The target was UDP-4-amino-4,6-dideoxy-N-acetyl-beta-L-altrosamine N-acetyltransferase from Planococcaceae.

Target sequence: MKHRTTIRKQQVEFVDATKEHMQLIYKWRNQLFIREVMYNSEHLQWEYHIKWFENNLIDDQVYMKILYYEGMPYGLANFRLTDNQSNLGEWGFYIGVKEAPKGMGMLLGYYMLQFLFEEVMIRKVCAEVIDYNERSLHFHKKVGFTQDGLLRKHILKNGEYCDIYLFSIFKDEWLKMKSELEKMLFTE

Starting minibinder, 68 residues: VPSSLGTGPGEPPDKDFVEDEFAYLEKRPSVKYAEEYVQGLEPYRDDPEFKDLYERFRAALEKAIAAQ

Predicted complex (target, then binder):
Amino acid sequence: MKHRTTIRKQQVEFVDATKEHMQLIYKWRNQLFIREVMYNSEHLQWEYHIKWFENNLIDDQVYMKILYYEGMPYGLANFRLTDNQSNLGEWGFYIGVKEAPKGMGMLLGYYMLQFLFEEVMIRKVCAEVIDYNERSLHFHKKVGFTQDGLLRKHILKNGEYCDIYLFSIFKDEWLKMKSELEKMLFTE
Amino acid sequence: VPSSLGTGPGEPPDKDFVEDEFAYLEKRPSVKYAEEYVQGLEPYRDDPEFKDLYERFRAALEKAIAAQ
């Protein structure tokens, strides 16, 4: 049974991650439903998380953003500039709340792409998606990412080798899709 | 390596977190993850607050082994 949530743009806050989010992100990241779709599905140790998080906070090639809706935090989006001369990088995101309102994943992706393409002025956003991560595959196809390739049996997960889908989207492709995504997400 | 119990090192488990993880694991049985949570909850097996959860994860582990 499908429930549509009306998303109100004025109730959205899209903010930089800070040290205040450290424990929240640690808790989110170590949930099984999140861990299973990460390259590393093992329990993430607290000391490793602190080092990773603090290093990313000060890295000017990294953007970490938190989605708030109606005052509640719902997800984390990350982007790392991987080739500065080519102005491209890799992104990833997840909704950290298992029973989040419908549309929070698309909402997070929308705000992150808007930020990257229209504020940071990134040329190309790339993604790597594990073959069984159906939500992420659906998202990337729905937003209009192009599949650049497939890394066959690339990563070992739970005793099985899995394929990795390679996706990308350019700024001009985002701008063409933007109004359609806004119609799906927001009531005006 | 002990499973996350929704809290940092040296803190008591987050009961709501552990309840959600049980619900997830119940729908997707896994010997590996069931063992992880049984191990993580072992210190609390006689704690009235966590005893029932501990026993539920032990049952989930037995079910996952039987399904292999």

All structures and all effects on binding described here were predicted by computation, not measured.

## Round 1: position 4

Changing S to A at binder position 4, in the N-terminal loop, was predicted to be neutral. Neither version could be placed reliably on the target, leaving no contacts to compare. The starting design remained the incumbent, the best design so far and the base for the next edit.

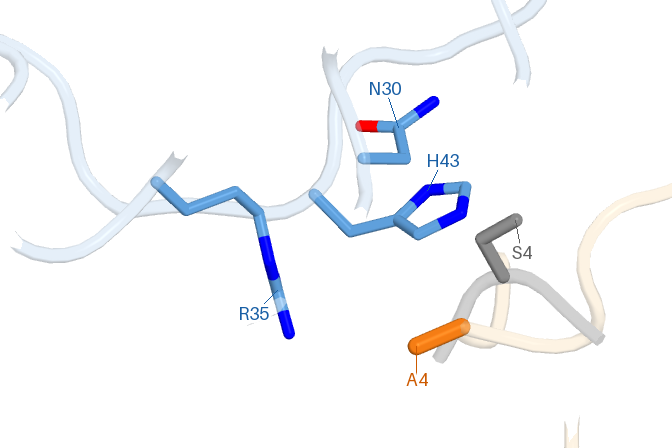
S to A at position 4, with the old side chain in gray, the new one in orange, and target N30, R35 and H43 in blue. Each close-up shows one of several predicted models, with close polar atoms joined by dashes; the text counts only contacts that most of the models share.

## Round 2: positions 33 and 37

Two edits in the second helix, Y to N at position 33 and Y to W at position 37, together scored below the incumbent. One removed an aromatic ring and the other enlarged one, but without a dependable binding mode the loss could not be traced to either.

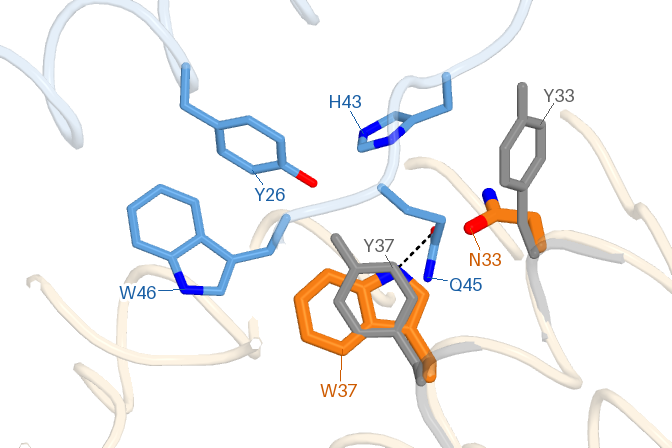
Y to N at position 33 and Y to W at position 37, with the old binder superimposed on the new pose near target Y26, H43, Q45 and W46.

## Round 3: positions 33 and 36

Pairing Y to N at position 33 with E to F at position 36 was predicted to leave binding about the same. The binder's placement stayed uncertain, and neither edit was kept.

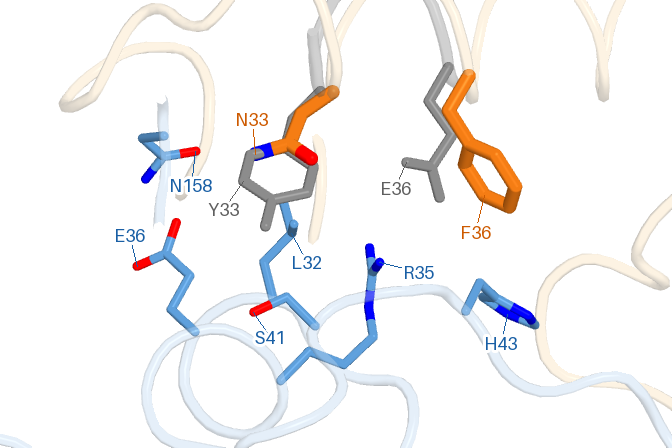
Y to N at position 33 and E to F at position 36, with target L32, R35, E36, S41, H43 and N158.

## Round 4: positions 20 and 28

D to N at position 20, in the first helix, and R to N at position 28, in the following loop, were together predicted to strengthen binding. Each replaced a charge with a neutral amide. Neither asparagine made a consistent target contact, so direct interactions did not explain the gain. The binder nevertheless now had a defined pose, and this variant became the incumbent.

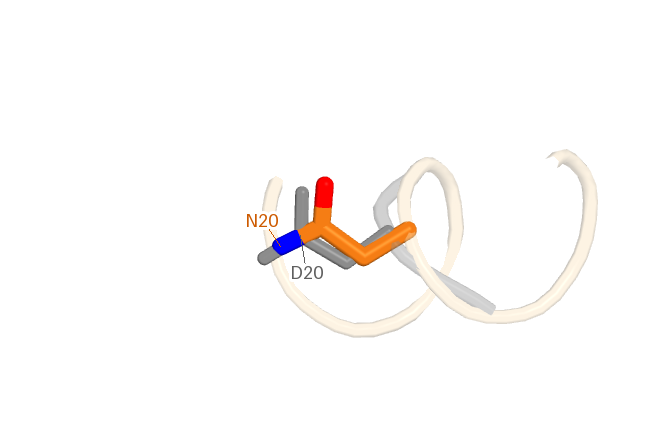
D to N at position 20, with no target residue near enough to draw.

## Round 5: positions 4 and 36

The variant with S to N at position 4 and E to G at position 36 scored far below the incumbent. Binder S4 had rested against target Y26 and hydrogen-bonded to target H43, while binder E36 had formed a salt bridge with target R35. The variant had no reliable pose. Asparagine may have been too large for the serine's site, and glycine both removed a charge and tends to destabilize helices.

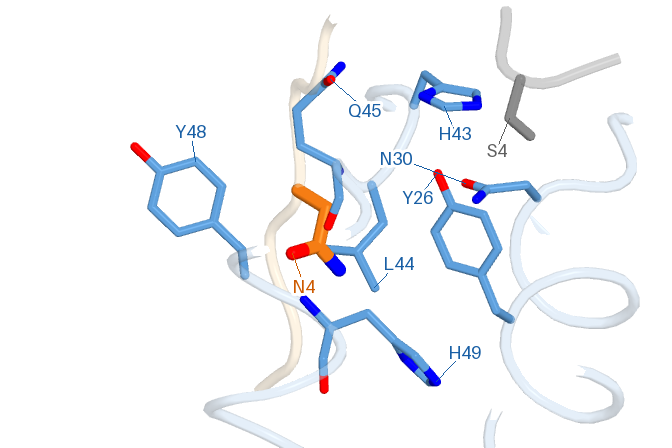
S to N at position 4, superimposed on the earlier pose, with target Y26, N30, H43, L44, Q45, Y48 and H49.

## Round 6: positions 7 and 33

With T to N at position 7 and Y to W at position 33, the design was predicted to bind far better. In the binder's loop, T7 had only grazed target Q23 and Y26, whereas N7 hydrogen-bonded to Q23. Binder S4 also gained a hydrogen bond to target Y26.

Binder Y33 had lain against target L32, R35 and E36, and W33 kept the contacts with L32 and E36. The amide may have anchored the loop while the broader ring covered the leucine more fully, although this round could not separate their contributions. Both edits passed into the new incumbent.

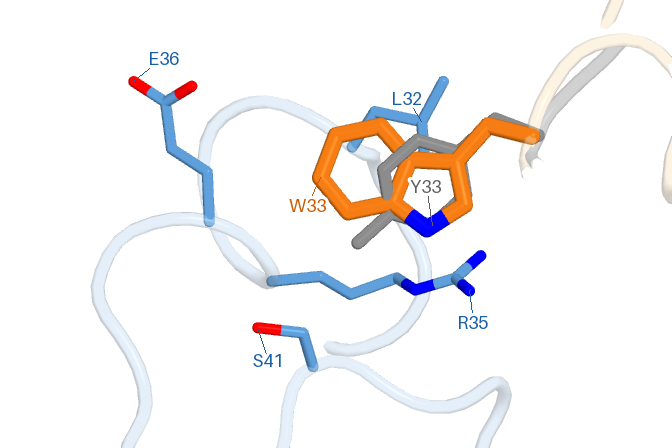
Y to W at position 33, with target L32, R35, E36 and S41.

## Round 7: position 8

G to L at position 8 was predicted to be strongly deleterious. The glycine had lightly brushed target Q23, Y26 and W46, and leucine packed against Q23 and W46. However, hydrogen bonds from binder S4 to target H43 and from binder N7 to target Q23 disappeared. Target E42 gained contact with binder W33 but also lay close to the like charge of binder E36. The added bulk apparently shifted the binder, costing more in polar interactions than it returned in packing.

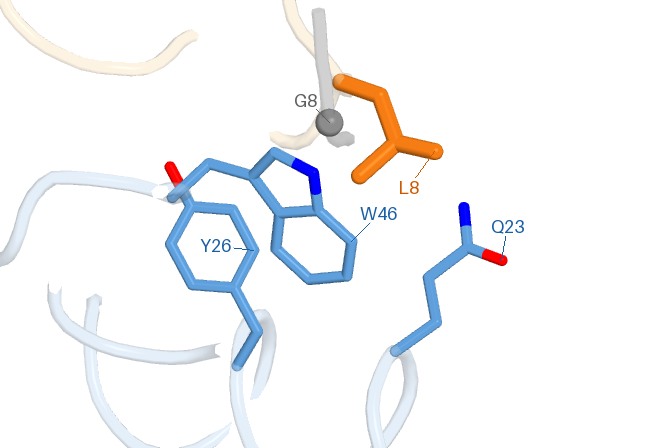
G to L at position 8, with target Q23, Y26 and W46.

## Round 8: positions 2 and 3

P to G at position 2 and S to T at position 3 were jointly predicted to weaken binding. Both original residues had made glancing contact with target H43, which T3 retained and G2 lost. So small a change explained little, though replacing rigid proline with flexible glycine may have loosened the loop leading into binder S4.

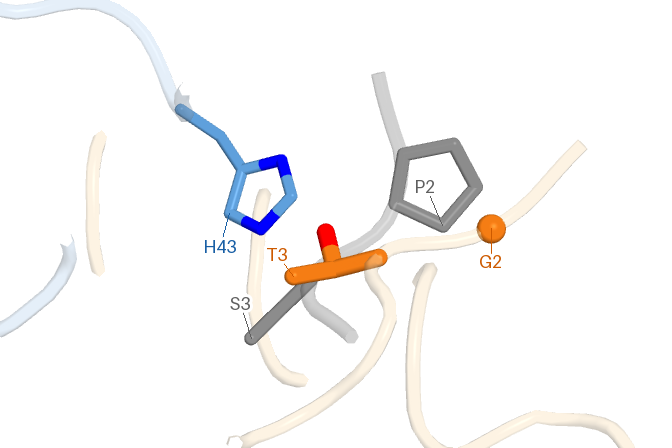
P to G at position 2 and S to T at position 3, with target H43.

## Round 9: positions 8 and 14

Combining G to L at position 8 with D to E at position 14 gave a design that scored below the incumbent. Leucine again met target Q23 and W46, and the longer acid preserved the salt bridge to target K27. Binder G6 gained a backbone hydrogen bond to target H43, but the two hydrogen bonds lost in round 7 were lost again, along with the packing of binder S4 against target Y26. Binder E36 again approached target E42. The penalty was smaller than for leucine alone, suggesting that E14 partly offset it, but neither edit was kept.

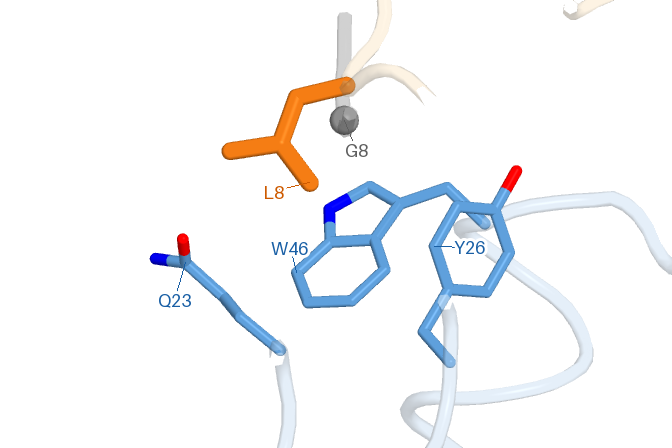
G to L at position 8 in the double variant, with target Q23, Y26 and W46.

## Round 10: positions 7 and 21

N to F at position 7 with E to D at position 21 was predicted to weaken binding greatly, and the pose became uncertain. Binder N7 had offered target Q23 a hydrogen bond that a phenyl ring cannot make. Binder E21, in the first helix, had lain along target Q31 and L32 and hydrogen-bonded to the L32 backbone, which the shorter aspartate might not reach. Either edit could have been responsible.

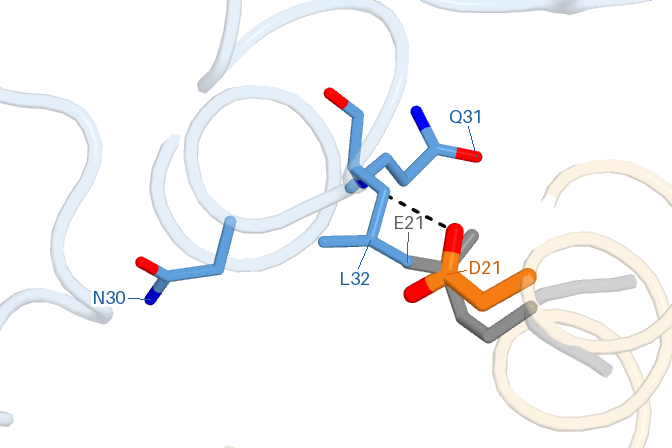
E to D at position 21, with target N30, Q31 and L32.

## Round 11: positions 4 and 36

A design carrying S to N at position 4 and E to D at position 36 was predicted to bind far worse and could not be placed with confidence. Binder S4 had hydrogen-bonded to target Y26 and H43, and binder E36 had paired with target R35. Unlike in round 5, the negative charge remained, so the fault may have lain with the asparagine, the shorter reach of aspartate, or both.

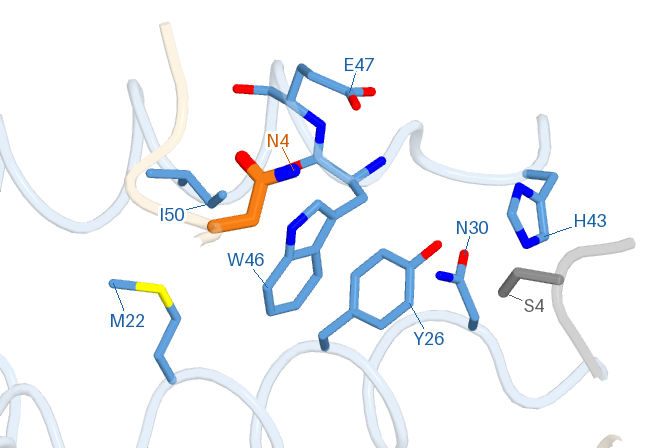
S to N at position 4, superimposed on the earlier pose, with target M22, Y26, N30, H43, W46, E47 and I50.

## Round 12: positions 2 and 36

P to S at position 2 and E to M at position 36 together scored far below the incumbent, leaving no clear binding mode. The proline had only skimmed target H43, whereas the glutamate had made a salt bridge to target R35 that methionine cannot form. The lost charge was a plausible cause, though a looser N-terminus could also have contributed.

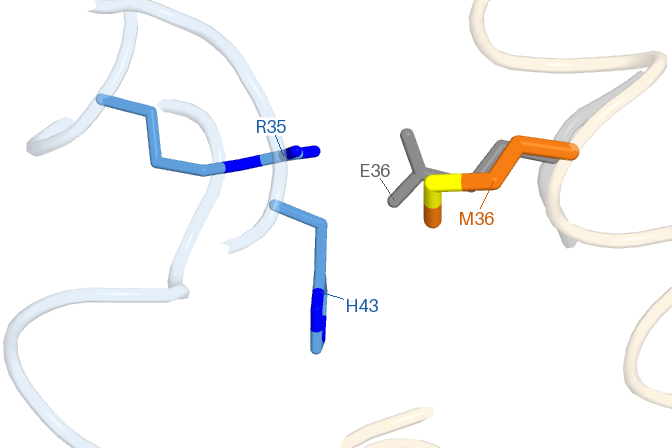
E to M at position 36, with target R35 and H43.

## Round 13: positions 6 and 25

The pair G to N at position 6 and L to F at position 25 was predicted to be highly deleterious. Binder G6 had sat at the edge of contact with target Q23, Y26 and K27, and binder L25 had packed against target L32. Either larger side chain might have crowded its site, but the new pose was too uncertain to show this.

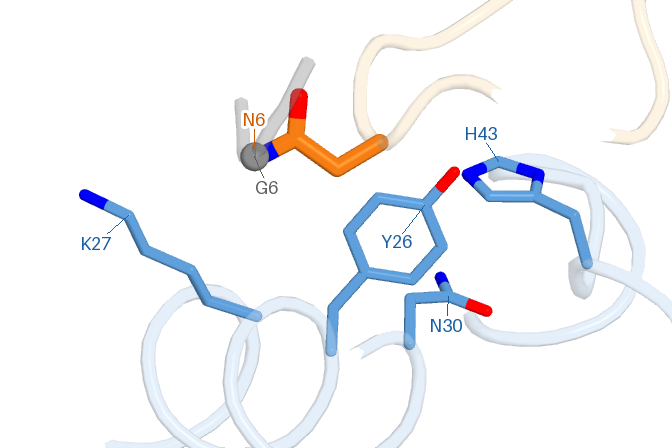
G to N at position 6, with target Y26, K27, N30 and H43.

## Round 14: position 4

S to A at position 4, made alone, was predicted to weaken binding sharply. Serine had hydrogen-bonded to target Y26 and H43, but alanine merely rested against H43, and the bond from binder N7 to target Q23 also vanished. Since alanine differs only in lacking the hydroxyl, that group appeared to organize the loop. The same edit had been neutral in round 1, probably because there was then no settled interface to disrupt.

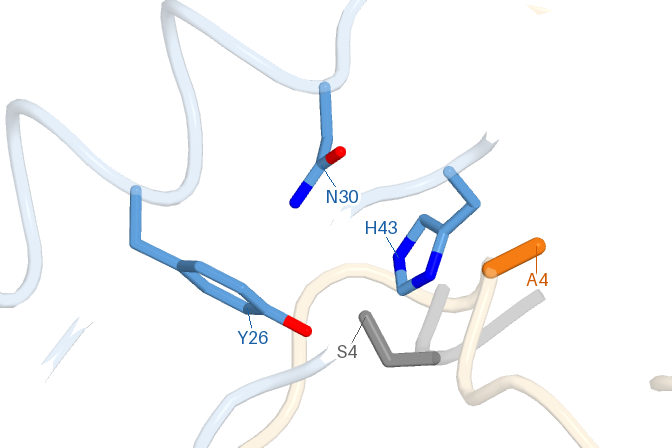
S to A at position 4, with target Y26, N30 and H43.

## Round 15: positions 4 and 33

With S to H at position 4 and W to Y at position 33, the design was predicted to bind much worse, and it lost its defined pose. Histidine put a bulky ring where serine had linked target Y26 and H43, while tyrosine reduced the ring that had covered target L32 and E36. The round 4 design had held a pose with Y33, which made histidine the likelier cause.

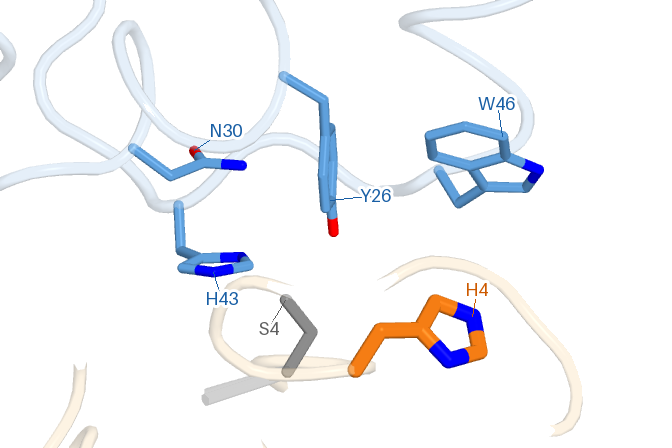
S to H at position 4, with target Y26, N30, H43 and W46.

## Round 16: position 24

Y to N at position 24 scored far below the incumbent. From the first helix, the tyrosine had packed against target L32, F33 and E36 and hydrogen-bonded to that glutamate. With asparagine, no dependable pose remained. The small amide presumably supplied neither the ring's nonpolar surface nor the hydroxyl's reach.

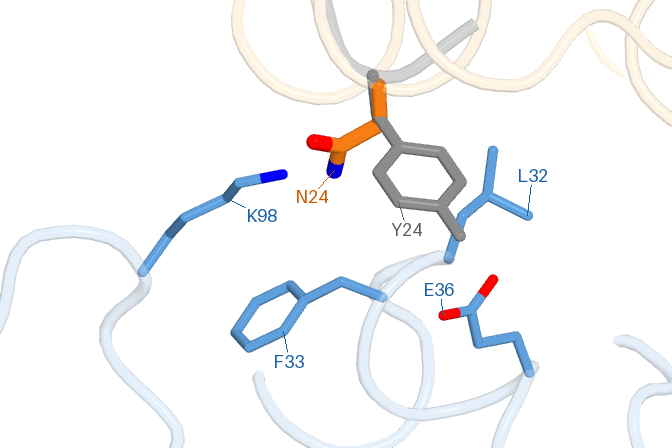
Y to N at position 24, superimposed on the earlier pose, with target L32, F33, E36 and K98.

## Round 17: position 60

A to L at position 60, in the third helix, was predicted to be beneficial and was kept. Neither residue made a lasting contact with the target, so the reason was unclear. Leucine may have improved packing within the binder and thereby adjusted the helices facing the target.

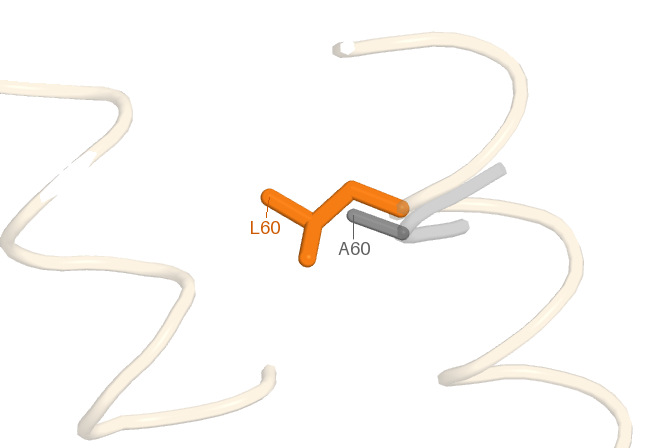
A to L at position 60, with no target residue near enough to draw.

## The resulting design

The round 17 design was the best overall and was predicted to bind far better than the start. It carried T to N at position 7, D to N at position 20, R to N at position 28, Y to W at position 33 and A to L at position 60.

Final sequence: VPSSLGNGPGEPPDKDFVENEFAYLEKNPSVKWAEEYVQGLEPYRDDPEFKDLYERFRALLEKAIAAQ

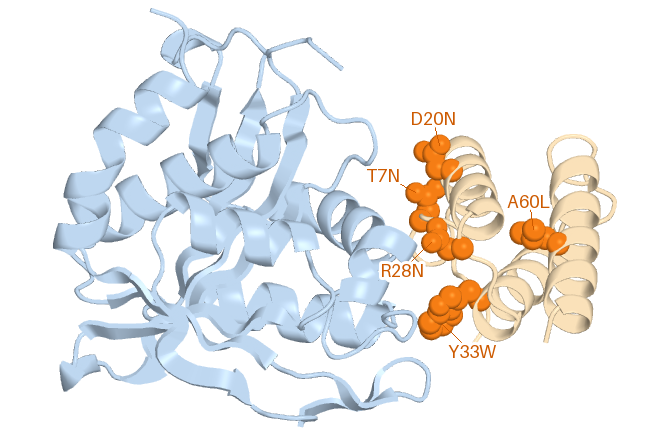
The final complex, with the target in pale blue, the binder in pale orange and the side chains that differ from the start as orange spheres.

## What the predictions favored

The predictions favored nonpolar and aromatic side chains around target L32, supplied by binder Y24, L25, W33 and Y37, with binder F17 lying against target K27, N30 and Q31. Both Y24 and W33 also hydrogen-bonded to target E36, and the long acid of binder E21 reached the backbone of target L32. Complementary charges bordered this patch, pairing binder D14 with target K27, binder K32 with target E42, and binder E36 with target R35.

In the binder's loop, small or polar residues were preferred. Serine at position 4 bonded to target Y26 and H43. In the final model, asparagine at position 7 had switched its bond to target K27, glycine at position 8 made a backbone bond to target Q23, and proline at position 9 lay against target W46. Outside the interface, the asparagine pair at positions 20 and 28 and leucine at position 60 were also favored.

The clearest things to avoid, each shown by a single edit, were removing the hydroxyl at position 4, adding a bulky leucine at position 8 and replacing the tyrosine at position 24 with a small amide. Paired edits also argued, less directly, against shortening binder E21 or E36, neutralizing the latter, replacing P2, or enlarging G6, N7 or L25.